# Editing a nanobody against an Actinomycetes nitroreductase domain-containing protein

The target is a nitroreductase domain-containing protein from Actinomycetes: MTSTADDVSTLNFADLAFARHSVRAFLPDPVPADRLERVFVVAQQTASWCNAQSWRVDLTGPLTTRRLADALLEDVRSNPAGGSDIPPPASYENEYADRRRGSGYALYNALGIERGDRPGRTRQMLRNYEFFGAPHVAIVSSPAALGPYGYVDCGGFVANVLNAAQSLSIGAIAQAAVVLRPRAVRSVLAIPEDRHLVCGIALGFEDLAHPANAFRTERATIEETVRIHP

The starting binder is a nanobody, numbered sequentially along its chain: EVQVVESGGGLVQPGGSLRLSCAASGFTLSSQALNMGWYRQAPGNQHERVAIILRDGITAYPDSVKGRFTISRDNAKNTGYLQMNSLKSEDTAVYYCATRVVRSGVPPRTYWGQGTQVTVSS

Structure prediction before any mutation:
Amino acid sequence: MTSTADDVSTLNFADLAFARHSVRAFLPDPVPADRLERVFVVAQQTASWCNAQSWRVDLTGPLTTRRLADALLEDVRSNPAGGSDIPPPASYENEYADRRRGSGYALYNALGIERGDRPGRTRQMLRNYEFFGAPHVAIVSSPAALGPYGYVDCGGFVANVLNAAQSLSIGAIAQAAVVLRPRAVRSVLAIPEDRHLVCGIALGFEDLAHPANAFRTERATIEETVRIHP
Amino acid sequence: EVQVVESGGGLVQPGGSLRLSCAASGFTLSSQALNMGWYRQAPGNQHERVAIILRDGITAYPDSVKGRFTISRDNAKNTGYLQMNSLKSEDTAVYYCATRVVRSGVPPRTYWGQGTQVTVSS
């Protein structure tokens, strides 16, 4: 134990919320197991309907992360349509389309990928299946029987995983792309068919030098998202 | 006015040692730094991470420097360090300090120093 460790101050939740961002390039170093456990111990405090705690996590170490990446990349070739347990939105409209487009532009601008650079965009899309180089992945699932409110509760759990990771200086990104390949995920992790795959979360240490980590997404104003009825 | 400044680079023979410093100003390492890292860049190459240290003191290194380099920080001096031992010619590069800094009410930013040259040559 050193004096520097004893002097480290605690970040309050607001500062954590402002610090947290989606990490899109990771260092390969594994996160110590006790730190990963602490993330999930904290996230387990997430509220749920009737305390049902719908979430289950299949968490990987570096070897299984590689096996999962290999399975996902093979699934892209052998099963190009993919699938999903939870259908994604058919389309985005109005301000939701604008926000989706804006975040995509921010990423490609940070990487120097121009609109006509189809190979560059394809390579970047495939990074999702490689977990952006992260050594760990958490696959979150919910019982099919709990339906949409099971997914709502998993959403709260995922948010708390991301913030808990930030509090320990662990980088993270929540991903839908991984759970749009449920056949591949189940083949590696043996997740039962009666659980719907909700979200993947890549976890590791952030590469501060990578340009994919240099931008931040814009946030709508409170006037846009909160309407007060006195 | 938030900045980090590297120092301690120089010319050294193979097998020698250097200690690089990363002096922080305009912010407090103990309360505002999320993590700190050392990166190096040789001509024509991209930045290579050589060390990181997290808020709680956990460190990580790539195999190329593990056992030879040690990252640390001294909160009382508001300064980070990279101790480099058993230096090899392939360690020749400009070394940069990077720190992710939290400020109330705004997204954190990563600040980079200007770099300090390390040359390992007989």
């Amino acid at each position: 134990m050193t004096s520097t460790a004893d002097d480290v101050s605690t970040l309050n939740f607001a500062d954590l919320a402002f610090a947290r961002h989606s990490v899109r390039a990771f260092l390969p170093d594994p996160v110590p197991a006790d730190r990963l456990e602490r993330v999930f111990v904290v996230a387990q405090q997430t509220a749920s309907w009737c305390n049902a705690q719908s979430w289950r996590v299949d968490l990987t170490g570096p070897l299984t992360t590689r096996r999962l990446a290999d399975a996902l990349l093979e699934d892209v070739r052998s099963n190009p349509a993919g699938g999903s347990d939870i259908p994604p939105p058919a389309s985005y409209e109005n301000e939701y389309a604008d926000r989706r487009r804006g975040s995509g532009y921010a990423l490609y601008n940070a990487l120097g990928i121009e609109r006509g650079d189809r190979p560059g965009r394809t390579r970047q899309m495939l990074r999702n299946y490689e977990f952006f180089g992260a050594p760990h992945v958490a696959i979150v699932s919910s019982p099919a029987a709990l339906g949409p409110y099971g997914y709502v509760d998993c959403g709260g759990f995922v948010a708390n995983v991301l913030n808990a990771a930030q509090s320990l200086s662990i980088g993270a990104i929540a991903q839908a792309a991984v759970v749009l390949r449920p056949r591949a995920v189940r083949s590696v992790l043996a997740i039962p068919e009666d659980r719907h795959l909700v979200c993947g979360i890549a976890l590791g240490f952030e590469d501060l030098a990578h340009p994919a980590n240099a931008f931040r997404t814009e946030r709508a104003t409170i006037e846009e998202t909160v309407r007060i009825h006195p | 006015e938030v900045q980090v400044v590297e120092s301690g680079g120089g010319l050294v023979q193979p097998g020698g040692s250097l200690r690089l410093s990363c002096a922080a100003s305009g912010f407090t390492l103990s309360s505002q730094a999320l993590n700190m890292g050392w990166y190096r860049q040789a001509p024509g190459n991209q930045h290579e991470r050589v060390a990181i240290i997290l808020r709680d003191g956990i460190t990580a290194y790539p195999d190329s420097v593990k056992g030879r380099f040690t990252i640390s920080r001294d909160n009382a001096k508001n300064t980070g360090y990279l101790q480099m031992n058993s230096l090899k010619s392939e360690d020749t590069a400009v070394y940069y300090c990077a720190t992710r800094v939290v400020r109330s009410g705004v997204p954190p930013r990563t600040y980079w120093g200007q770099g300090t040259q390390v040359t390992v040559s007989s």

All structures and binding effects here are predicted by computation, and none is measured experimentally.

1. Q: The binder's Ile58, in CDR2, rests against target Pro32 and Arg35, while its Ala98, in CDR3, only grazes target Leu208. What do I58L and A98V do together?

A: Predicted binding is improved, and this variant becomes the incumbent, the design that receives further edits. Leu58 keeps both partners and adds target Phe205, and Val98 packs against Leu208. Binder Leu34 trades a backbone hydrogen bond to target Ser169 for contact with target Leu11. Fuller hydrophobic packing probably helps, though neither edit can be credited alone.

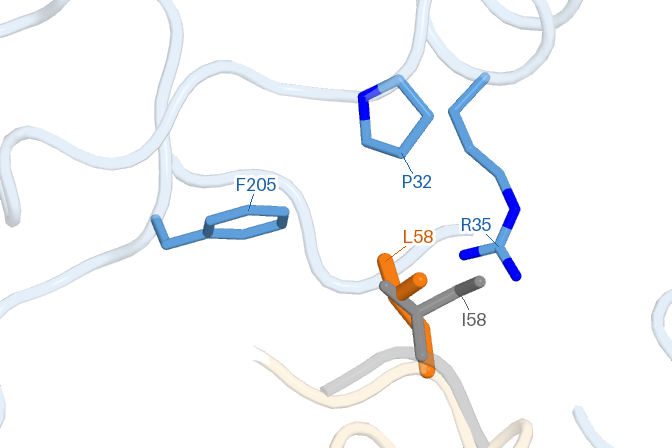
I58L, with the old side chain in gray, the new one in orange, and target Pro32, Arg35 and Phe205 in blue. These views use one predicted model apiece and draw its polar contacts as dashes; some don't hold up in repeat predictions, and the text doesn't count them.

2. Q: In CDR3, binder Arg100 has a hydrogen bond to target His21 and a salt bridge to Glu206, but lies near the target's like-charged Arg216. How does R100L fare?

A: Predicted binding is unchanged, so the incumbent stays. Leu100 settles against target Leu208, and backbone hydrogen bonds join binder Leu34 to target Ser169 and binder Pro108 to Arg216. These gains, with less charge repulsion, may offset the lost polar contacts.

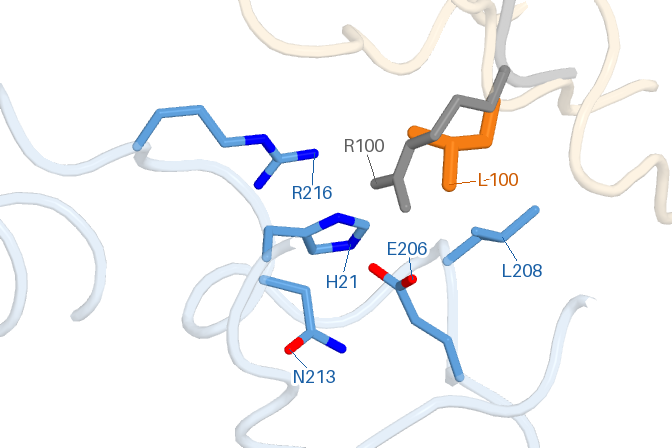
R100L with target His21, Glu206, Leu208 and Arg216.

3. Q: Binder Asp56, in CDR2, forms a salt bridge with target Arg35, and binder Ser104, in CDR3, brushes target Asp15. What follows from D56F with S104R?

A: The variant scores below the incumbent and is dropped. Phe56 gives up the salt bridge and lies against target Val8 and Leu168, while Arg104 pairs with Asp15. Binder Leu34, Arg55 and Arg100 also gain contacts. Leaving Arg35 without its acidic partner may outweigh all this, but the pair does not separate the two edits.

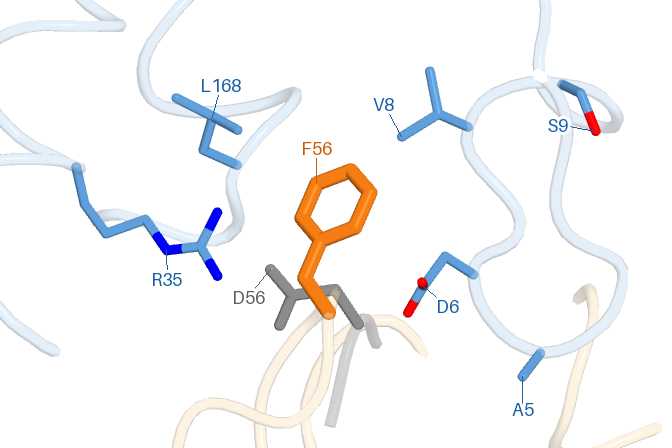
D56F with target Val8, Arg35 and Leu168.

4. Q: The binder's Pro108, in CDR3, sits against target Ala19. What is the effect of P108S?

A: Predicted binding is improved, and the edit is carried forward. Ser108 still touches Ala19 and now hydrogen-bonds to its backbone, while the serine's own backbone bonds to target Arg216. Binder Arg100 gains packing with target Leu208, and binder Leu34 loses it with target Leu11. Serine's hydroxyl and freer backbone probably suit the polar groups here better than a proline ring.

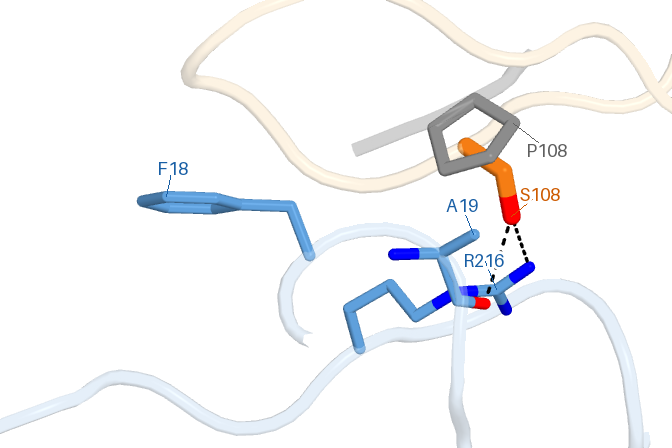
P108S with target Phe18, Ala19 and Arg216.

5. Q: Binder Arg100 now pairs with target Glu206 and leans on Leu208, still close to the target's Arg216. How does R100Y compare?

A: It scores level with the incumbent and is not kept. Tyr100 packs against target Ala19, His21 and Leu208, and hydrogen-bonds to His21, Arg216 and the Ala19 backbone. The salt bridge disappears, as does binder Ser108's hydrogen bond to Ala19, among other shifts. As with leucine, one set of interactions seems to replace another of similar worth.

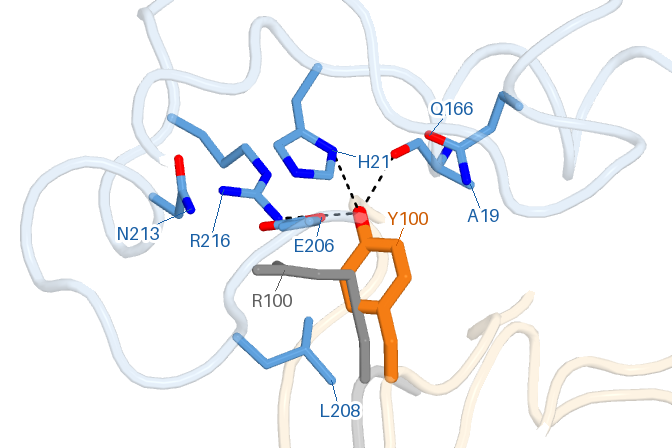
R100Y with target Ala19, His21, Glu206, Leu208 and Arg216.

6. Q: In CDR2, binder Arg55 lies along target Val8 and Leu11 and hydrogen-bonds to the backbone of target Ser9. What happens with R55W?

A: Predicted binding is reduced, and arginine stays. Trp55 contacts target Val8, Ser9 and Leu168 and bonds to Ser169, but loses the Ser9 backbone bond and the Leu11 contact. A flexible chain with a polar tip may fit this stretch better than a rigid ring.

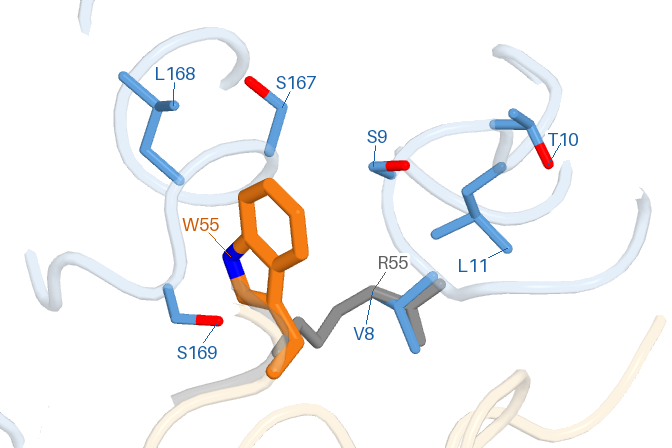
R55W with target Val8, Ser9, Leu11, Leu168 and Ser169.

7. Q: Binder Leu34, in CDR1, makes only glancing contact with target Leu11, Ala19, Gln166 and Ser169. Where does L34T land?

A: The incumbent holds, with predicted binding unchanged. Thr34 bonds through its backbone to Ser169, while binder Pro107 loses its packing with target Arg216. Leucine makes the same backbone bond in other variants, so the threonine side chain probably adds little.

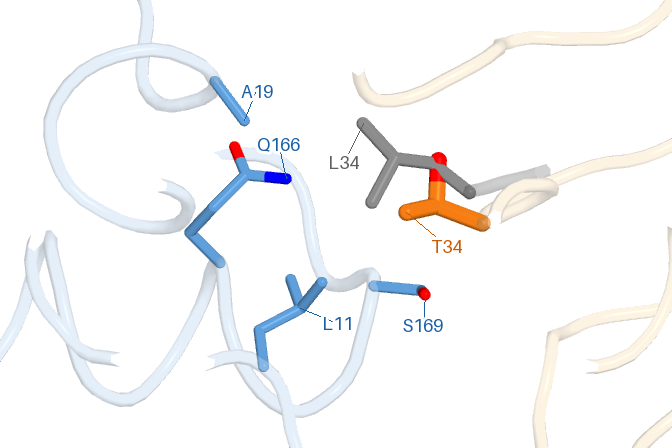
L34T with target Leu11, Ala19, Gln166 and Ser169.

8. Q: Binder Ser104 is just within reach of target Asp15. What does S104R do on its own?

A: Predicted binding is unchanged, and serine remains. Arg104 only skims Asp15, without the salt bridge seen in variant 3. This points to D56F as the likelier cause of that earlier decline, although the incumbent has since acquired Ser108.

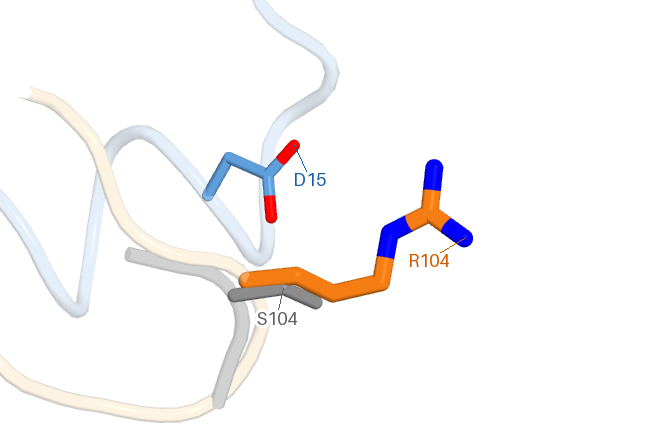
S104R with target Asp15.

9. Q: In CDR3, binder Val106 lightly touches target Phe18. How does the design respond to V106L?

A: The variant scores about even with the incumbent and is set aside. Leucine is longer, yet its contact with Phe18 is still faint, which suggests that this position lies at the rim of the interface.

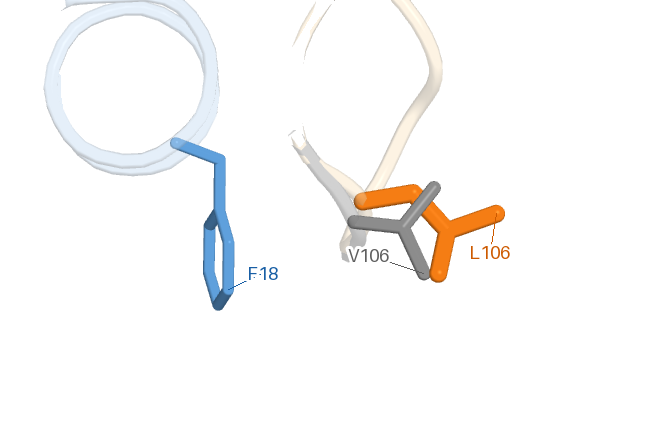
V106L with target Phe18.

10. Q: Starting from the same light contact between binder Val106 and target Phe18, what does V106F bring?

A: Predicted binding is again unchanged, so valine stays. The two rings hardly meet, though binder Ser104 gains a hydrogen bond to target Asp15. Aromatic rings need suitable geometry to pack together, and this position apparently does not supply it.

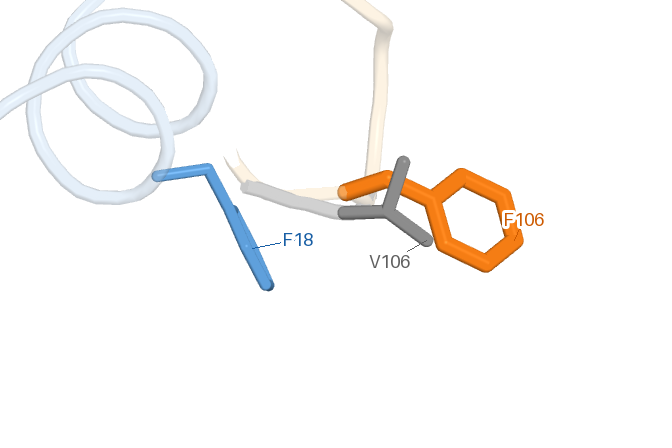
V106F with target Phe18.

11. Q: The binder's Ala60, in CDR2, is tucked against target Asp29. What comes of A60S?

A: This variant scores below the incumbent, and alanine is retained. Ser60 keeps the packing and adds a hydrogen bond to Asp29, so the contacts do not explain the result. Possibly the hydroxyl costs more to take out of water than the bond returns.

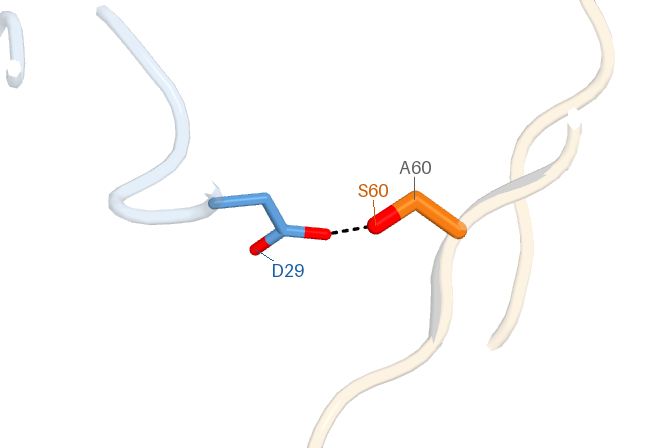
A60S with target Asp29.

12. Q: Binder Leu58 nestles among target Pro32, Arg35 and Phe205. How does L58F score?

A: It roughly ties with the incumbent, which keeps leucine. Phe58 touches the same target residues. Leucine seems to cover this patch already, leaving little for a larger hydrophobic side chain to gain.

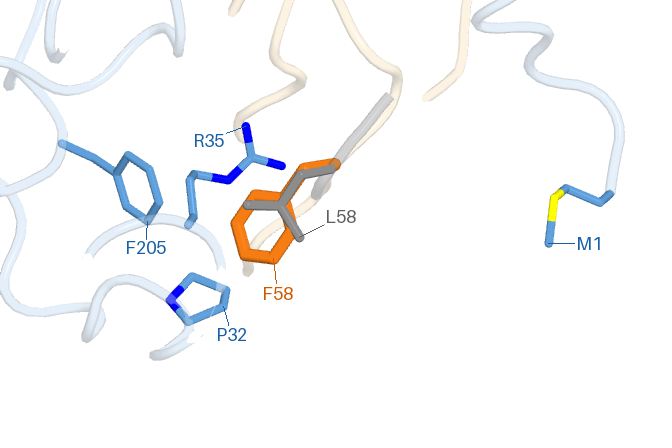
L58F with target Pro32, Arg35 and Phe205.

13. Q: Binder Thr110, in CDR3, has marginal contact with target Leu208. What is the result of T110F?

A: Predicted binding is reduced, and the edit is discarded. Phe110 packs against target Leu208, Asn213 and Ala214, but binder Arg100 loses its own packing with Leu208. The ring may win its contacts by crowding a neighbour.

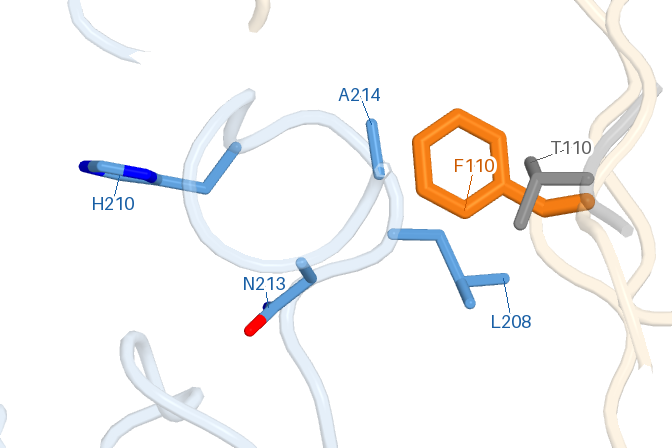
T110F with target Leu208, Asn213 and Ala214.

14. Q: In CDR1, binder Asn35 scarcely reaches target Ser169, Glu206 and Leu208. What does N35Q do?

A: The variant scores above the incumbent and replaces it. Gln35 hydrogen-bonds to the Glu206 backbone and rests on Leu208, and binder Arg100 now packs against Glu206 too. The extra methylene probably carries the amide into bonding range.

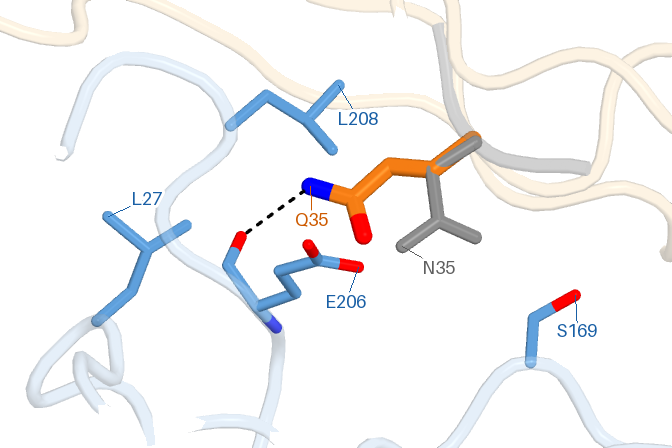
N35Q with target Ser169, Glu206 and Leu208.

15. Q: Binder Pro107, in CDR3, lies against target Arg216. How does P107A fare?

A: Predicted binding is unchanged, and proline stays. Ala107 preserves the contact. Binder Arg100 gains a hydrogen bond to target His21, while binder Ser108 loses one to Arg216. These shifts may cancel, and the ring itself appears dispensable.

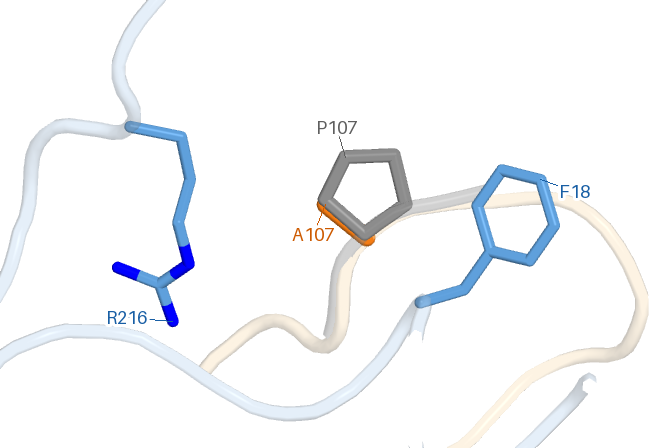
P107A with target Phe18 and Arg216.

The best design overall is variant 14, which carries N35Q, I58L, A98V and P108S. It scores far above the start, and its interface is predicted with confidence.

Its sequence is: EVQVVESGGGLVQPGGSLRLSCAASGFTLSSQALQMGWYRQAPGNQHERVAIILRDGLTAYPDSVKGRFTISRDNAKNTGYLQMNSLKSEDTAVYYCVTRVVRSGVPSRTYWGQGTQVTVSS

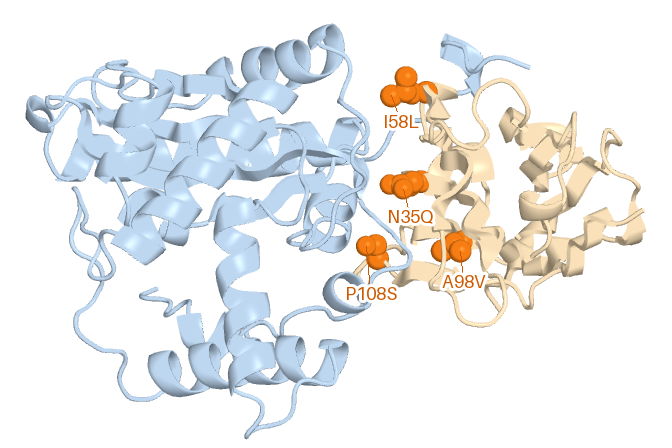
The final complex, with the target in pale blue, the binder in pale orange and the side chains that differ from the start as orange spheres.

The predictions favor a binder that covers the target's hydrophobic patches with moderately sized side chains. Binder Ile52, Leu54 and Leu58 gather around target Phe205, with phenylalanine an equal option at 58. Binder Val98, Tyr39 and Trp112 cover target Leu208 and Ala209. Of these binder positions, only 58 and 98 are varied, and their gain is seen only together.

They also favor polar groups that reach the target's backbone: binder Gln35 at target Glu206, binder Arg55 at target Ser9 and binder Ser108 at target Ala19. An acid at binder position 56, facing target Arg35, looks worth keeping. So does a small alanine at 60 beside target Asp29, which already forms a salt bridge with binder Arg49.

The edits to avoid, on these predictions, are tryptophan at binder position 55, serine at 60, and phenylalanine at 110 and probably at 56. Binder positions 34, 100, 104, 106 and 107 tolerate the replacements tried without benefiting. A new contact is best judged together with whatever it displaces.